Scientist: The target is a carboxypeptidase regulatory-like domain-containing protein from Pirellulaceae: MLLVPGCFGGNGVPLGSVEGRVTKDGSPISDATVTFFPEEGRPSVGVTDSDGRYSLQFTRDLDGAMVGKHRVNITYGGRQAPPDASDPTRRAKPVKSIPRQDIDWPEDIEVSRSDNTIDFDF

The starting nanobody, numbered sequentially along its chain, is: QVQLVETGGGLVQAGGSLRLSCAASGNIFDTYLMGWYRQAPGKQRELVAAILTSGSANYADSVQGRFTISRDNAKNAVYLQMNSLTPEDTAVYFCNAIVFGPDRGKVIYDYWGQGTQVTVSS

Co-folded model of the target and the binder:
């Protein structure tokens, strides 16, 4: 029997917390997925809330993203939203009418070991 | 509960090709990010390639141009075409899926396959 260190990348992996807001023409974009792809290693993911705010998760148990340079993708809109877990019917709902947008942010984004606030406006 | 099963590993000579497949089963509502990781003996598990539901893909520098990740969202499957293999590609390859929890983006769940051995002989 051996105590096993935590998950994938938790021990010894430098992480910085990341939060921010996603807007288009000044308006928040809700339900957008934000993916930070580091140069090497595991990506971090987040989903924007109704105010367009997100925070990144590295694993189920660890927040943030790897320190260093990242390529960022932001995806929103499309055919239907995932089922809302609070909805007793658990049905996928038709998304109001915007086509899927799949945006590769044009510039690399730096994540520092500290707390990072990183906004995306397009 | 999501279960991942990898197939396609094996022994191949340097310069050869292999195609890995991974199918996810169980209650999959929104497999957001799928990917392939590898672990050589004595090394940490590293990302090889990841692909978003949209088809947007990211690759480790060491495999860029030689490997291609793809997915079939209808089958909840992800594939890795591996060309121009070298002995440095020898590893156990693991399929990974990131799935949103009931609270859509507040909790993510990782699922991992059991791994498939790839051995590239010189």

Colleague: Every structure and outcome here is a prediction, with no measurement behind it.

Scientist: With the starting nanobody as the reference, what do Asp30Ser, Ser54Lys and Phe100Ile do?

Colleague: Predicted binding is weaker. Lys54 trades a hydrogen bond to target Asp102 for a salt bridge with target Asp104. The smaller Ile100 still touches target Val47 but loses target Thr33, while position 30 has no steady partner either way. The nanobody also shifts, so the cause is hard to assign.

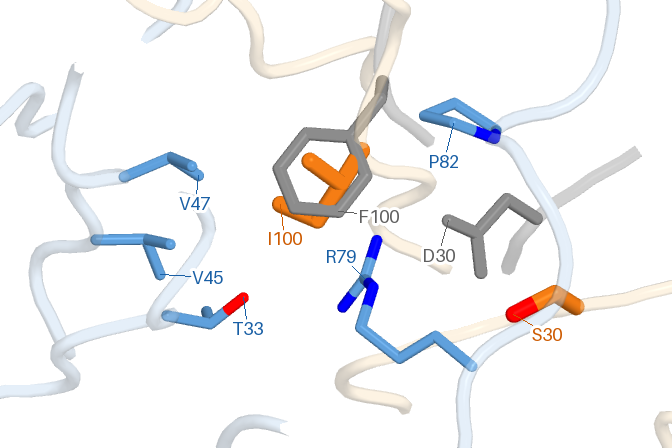
Phe100Ile and Asp30Ser, with old side chains gray, new ones orange, and target residues including Thr33 and Val47 blue. Throughout, dashed lines are the polar contacts of just the one model drawn; the text counts only contacts that most of the models share.

Scientist: What about Thr53Asn, Pro102Tyr and Arg104Glu?

Colleague: Predicted binding hardly changes, so the reference stays. Glu104 gives up arginine's salt bridge with target Asp31, while Asn53 and Tyr102 only graze the target. That bridge may be dispensable.

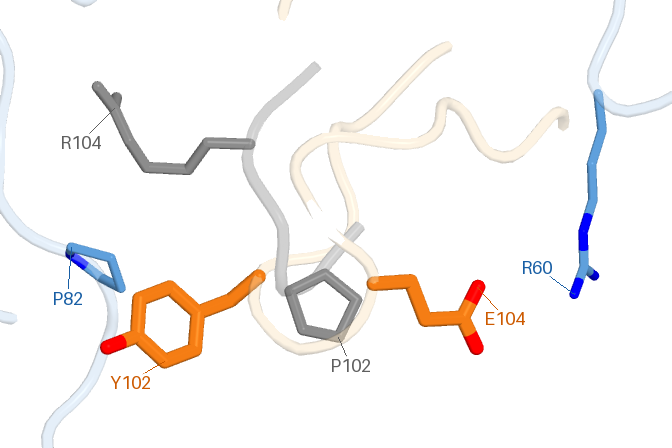
Arg104Glu and Pro102Tyr near target Arg60 and Pro82, with the old binder laid onto the new pose.

Scientist: And Leu33Phe, Ser56Lys and Asp110Tyr?

Colleague: The calculation strongly disfavors them. In the reference, Leu33 rests against target Phe37 and Pro43, and Asp110 pairs with target Arg42. Crowding at 33 or losing the charge at 110 could matter, but this design has no reliable placement from which to judge.

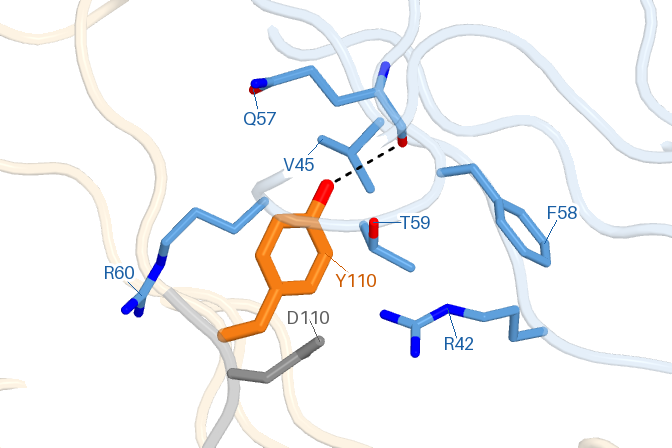
Asp110Tyr, with target Arg42, Gln57 and Arg60.

Scientist: How do Phe29Met, Pro102Ile and Asp110Glu fare?

Colleague: They come out about level with the reference and are not kept. Glu110 preserves the salt bridge to target Arg42, as another acidic side chain can. In a shifted pose, Met29 reaches target Thr89 and Ile102 meets target Pro83, Asp84 and Ala85, without evident benefit.

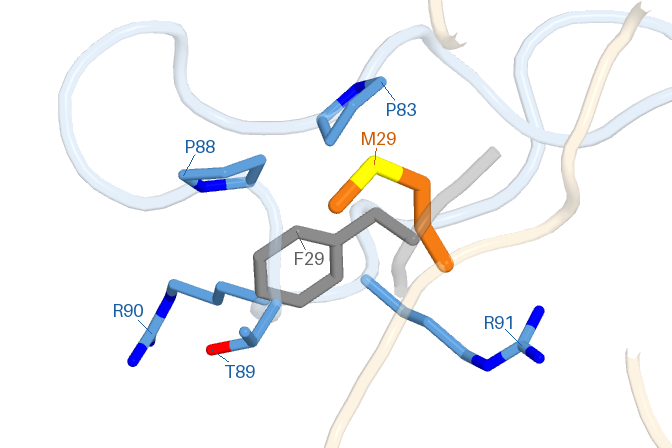
Phe29Met, with target Pro83, Pro88 and Thr89.

Scientist: What happens with Leu33Ile, Ser54Thr and Pro102Arg?

Colleague: Predicted binding is stronger, and this design becomes the reference. Ile33 keeps target Pro43 but leaves target Phe37, Thr54 retains the hydrogen bond to target Asp102, and binder Arg102 finds no lasting partner. These contacts do not explain the gain, although the beta-branched isoleucine and threonine might steady their loops.

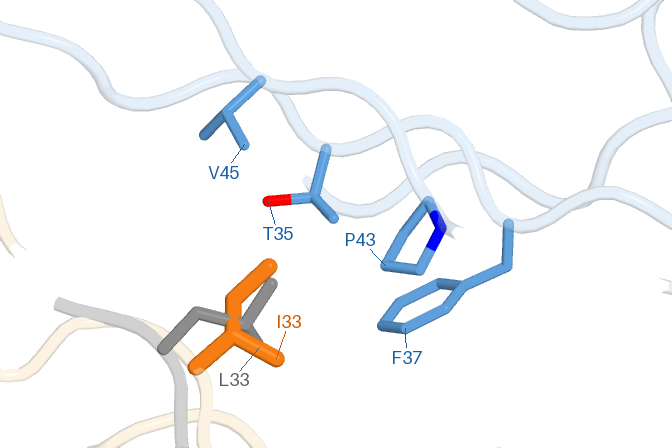
Leu33Ile, with target Thr35, Phe37, Pro43 and Val45.

Scientist: From there, what do Leu52Phe, Ser56Pro and Lys106Arg do?

Colleague: They make predicted binding much weaker. Phe52 adds target Thr35 to leucine's contacts with target Phe37 and Asn73, but Pro56 cannot keep serine's hydrogen bond to target Asp102, and the nanobody moves. Position 106 still just brushes target Gln57. A bulky ring and a rigid proline may together distort CDR2.

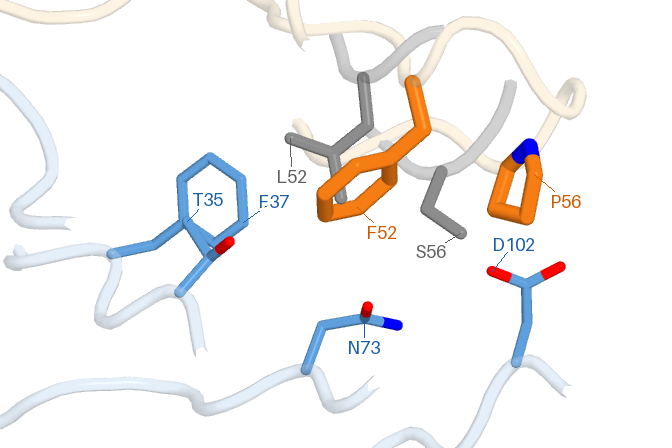
Leu52Phe and Ser56Pro, with target Thr35, Phe37, Asn73 and Asp102.

Scientist: How about Leu52Ile, Ser56Met and Ala57Thr?

Colleague: The calculation favors them, and all three enter the reference. Ile52 stays against target Phe37 and Asn73. Met56 exchanges the hydrogen bond to target Asp102 for packing across target Phe37, Arg71 and Asn73. Thr57 makes a backbone hydrogen bond with target Arg71, and binder Asn58 gains a bond to the backbone of target Pro38. Flexible methionine plausibly covers this strand surface better than serine, though its share is not isolated here.

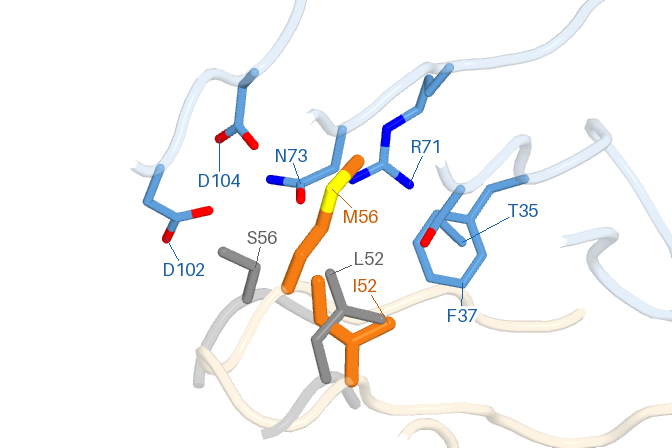
Leu52Ile and Ser56Met, with target Phe37, Arg71, Asn73 and Asp102.

Scientist: What comes of Ile98Phe, Phe100Leu and Arg104His?

Colleague: Binding is predicted to weaken. Phe98 adds target Val45 to its contact with target Arg42, and Leu100 keeps phenylalanine's partners. His104 loses arginine's hold on target Asp31, Thr33, Val47 and Arg79. As the pose changes, binder Ile108 leaves target Thr59 and binder Tyr109 leaves target Arg60, suggesting that CDR3 as a whole sits less well.

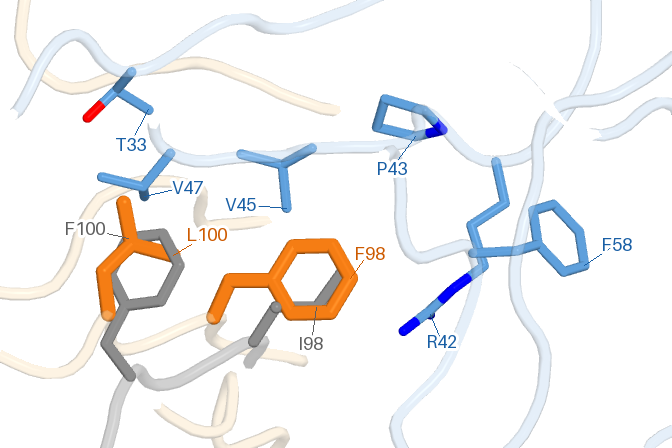
Phe100Leu and Ile98Phe, with target Thr33, Arg42, Val45 and Val47.

Scientist: And Asn58Tyr, Asn96Gln and Gly105Ala?

Colleague: This design is disfavored by the calculation. Tyr58 keeps target Phe37 and Pro38 but loses the hydrogen bond to target Arg71. Nearby, binder Met56 leaves target Phe37 and Arg71 for target Asp104, and binder Leu47 loses target Gly41. Positions 96 and 105 remain marginal, so the large ring may be displacing its neighbors.

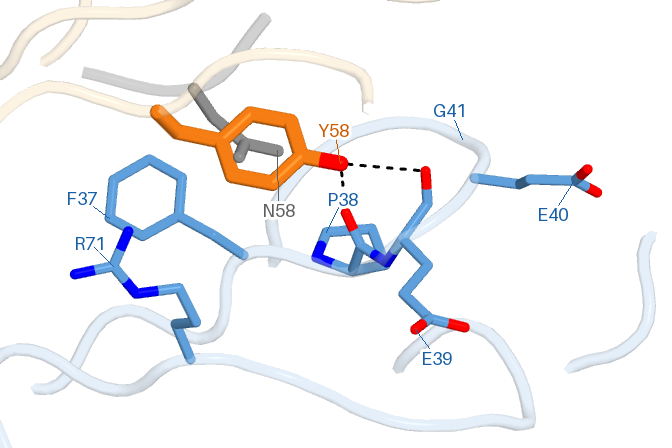
Asn58Tyr, with target Phe37, Pro38, Gly41 and Arg71.

Scientist: What do Thr54Ser, Met56Ser and Lys106Tyr give?

Colleague: Much the same predicted binding, so the reference holds. Ser54 still bonds to target Asp102, and Ser56 replaces methionine's packing with a hydrogen bond to target Arg71. Tyr106 engages target Asp31, Val47 and Gln57, while binder Arg104 releases target Asp31, Thr33 and Val47. Gains and losses may cancel.

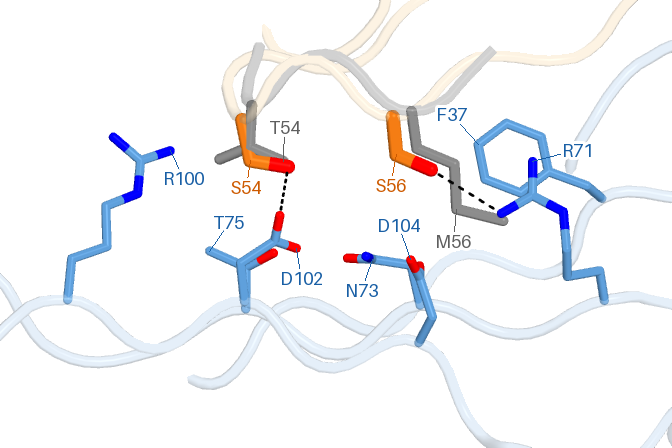
Thr54Ser and Met56Ser, with target Phe37, Arg71 and Asp102.

Scientist: How does the design with Thr54Tyr, Asn58Lys and Ile98Asp compare?

Colleague: Its predicted binding is far weaker. No trustworthy pose emerges, so only the old contacts offer clues. Tyrosine may be too large where Thr54 meets target Asp102, and lysine could repel target Arg71, a hydrogen-bond partner of Asn58. Aspartate also removes the nonpolar side chain lying against target Arg42.

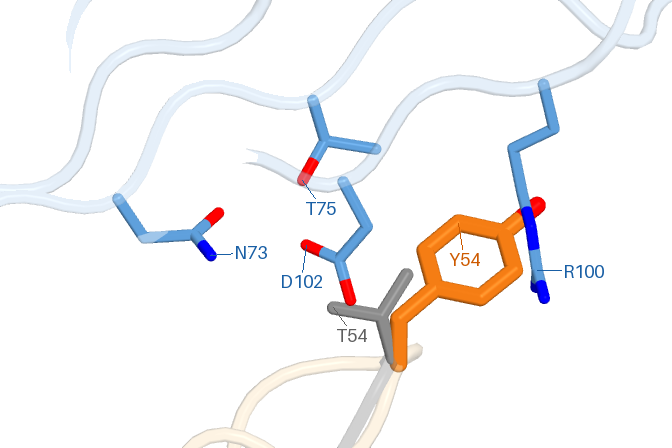
Thr54Tyr laid onto the reference pose, with target Asn73, Thr75, Arg100 and Asp102.

Scientist: What about Met56Tyr, Asn58Asp and Tyr109Trp?

Colleague: Predicted binding weakens. Tyr56 still reaches target Phe37 and Arg71, and Trp109 stays on target Arg60, but Asp58 loses the hydrogen bonds to target Pro38 and Arg71. The nanobody shifts, taking its Ile52 off target Phe37 and Asn73 and breaking its Thr57 bond to target Arg71. Aspartate lacks asparagine's side-chain hydrogen-bond donor, which may contribute.

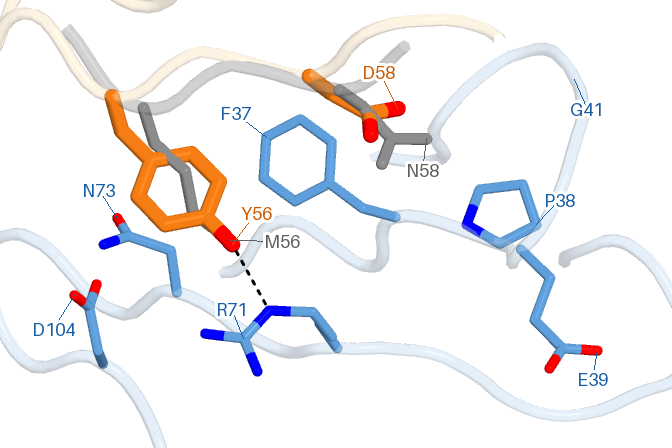
Met56Tyr and Asn58Asp, with target Phe37, Pro38, Arg71 and Asp104.

Scientist: And Tyr32Leu, Val107Thr and Asp110Lys?

Colleague: They are heavily disfavored by the calculation, which cannot place the nanobody with confidence. Leucine lacks the hydroxyl available to Tyr32 for bonding to target Thr35, and lysine puts a positive charge where Asp110 pairs with target Arg42. Repulsion is a plausible cause, though the replacements cannot be separated.

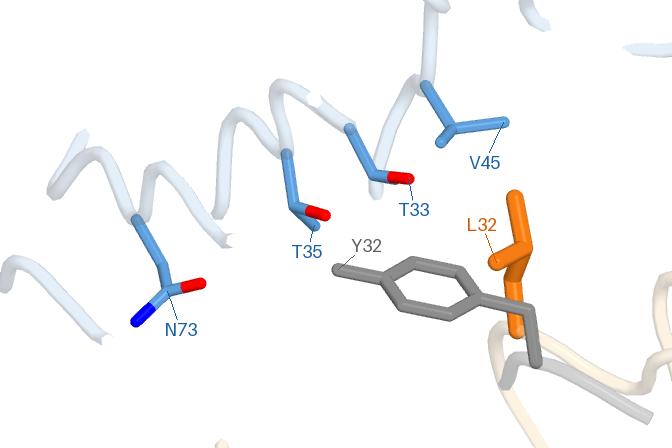
Tyr32Leu laid onto the reference pose, with target Thr33, Thr35 and Val45.

Scientist: What is the effect of Tyr32Pro, Ile33Thr and Ala50Tyr?

Colleague: Weaker predicted binding. Pro32 keeps target Val45 but loses target Thr33 and Thr35, hydrogen bond included. Binder Thr33 still touches target Pro43, and Tyr50 settles against target Phe37 and Pro43, while binder Asn58 loses its bond to target Arg71. The new packing apparently does not repay the losses.

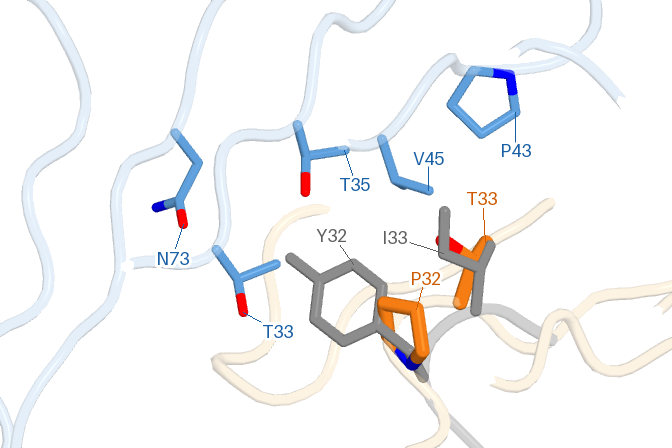
Tyr32Pro and Ile33Thr, with target Thr33, Thr35, Pro43 and Val45.

Scientist: How do Tyr32His, Met56Arg and Asn58Gln fare?

Colleague: The calculation shows no clear preference, and the reference is unchanged. His32 preserves the hydrogen bond to target Thr35 and much of tyrosine's packing. Gln58 keeps asparagine's contacts and adds the backbone of target Glu39. Arg56 stays on target Phe37, trading target Arg71 and Asn73 for salt bridges to target Asp102 and Asp104. Retaining a polar ring and an amide may explain the tolerance.

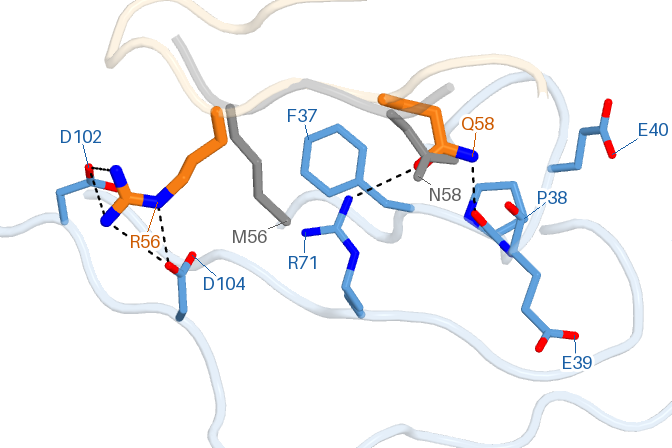
Asn58Gln and Met56Arg, with target Phe37, Arg71, Asp102 and Asp104.

Scientist: What happens with Asn96Leu, Gly105Asp and Tyr109Trp?

Colleague: Predicted binding stays about the same, and none is kept. Trp109 lies against target Arg60 as tyrosine does, while positions 96 and 105 have little contact before or after. Binder Arg104 loses target Asp31 and Thr33. Binder Asn58 swaps its bond to target Arg71 for one to the backbone of target Gly41, so that particular bond seems replaceable.

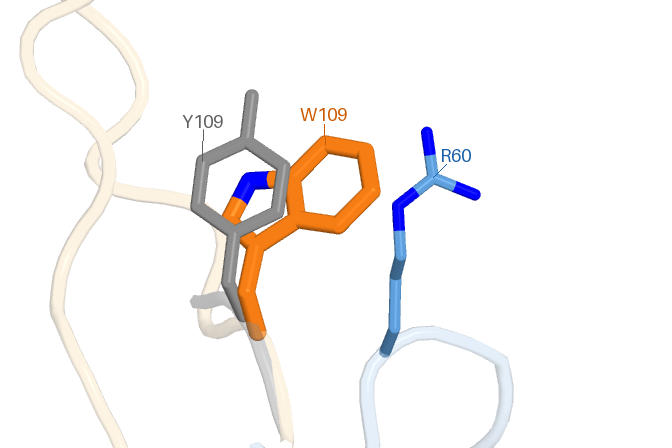
Tyr109Trp, with target Arg60.

Scientist: Which design is best overall?

Colleague: The one carrying Leu33Ile, Leu52Ile, Ser54Thr, Ser56Met, Ala57Thr and Pro102Arg, with stronger predicted binding than the start and a confidently modelled interface: QVQLVETGGGLVQAGGSLRLSCAASGNIFDTYIMGWYRQAPGKQRELVAAIITTGMTNYADSVQGRFTISRDNAKNAVYLQMNSLTPEDTAVYFCNAIVFGRDRGKVIYDYWGQGTQVTVSS

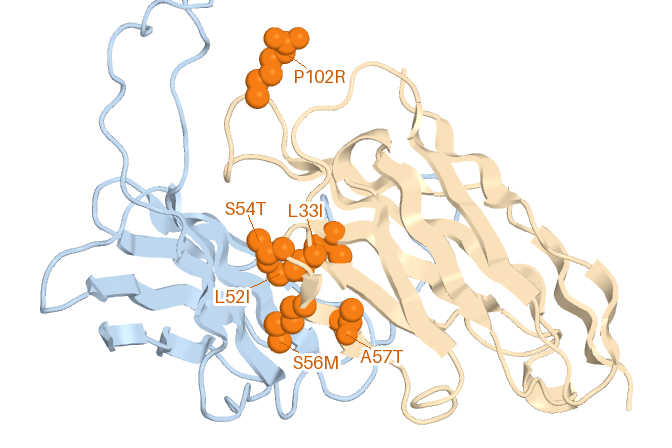
The final complex, with the target pale blue, the binder pale orange and side chains that differ from the start as orange spheres.

Scientist: So what does this target want from a binder?

Colleague: The predictions favor a CDR2 that covers target Phe37, Arg71 and Asn73, with isoleucine at 52, methionine at 56, threonine at 57 and a neutral amide at 58. Serine and arginine at 56 also appear in comparable designs. A small hydroxyl side chain at 54 suits target Asp102. In CDR1, they favor a hydrogen-bonding ring at 32 facing target Thr35, and isoleucine at 33 against target Pro43. In CDR3, the favored designs keep Phe100 and Ile108 over the patch around target Val45, an aromatic residue at 109 against target Arg60, and an acid at 110 beside target Arg42. The salt bridge from binder Arg104 looks optional.

The calculation disfavors designs with proline at 32 or 56, large rings at 33, 50, 52, 54, 56, 58 or 98, a charge at 58, a smaller side chain at 100, or no acid at 110. Because the replacements come in groups, each of these preferences remains an inference.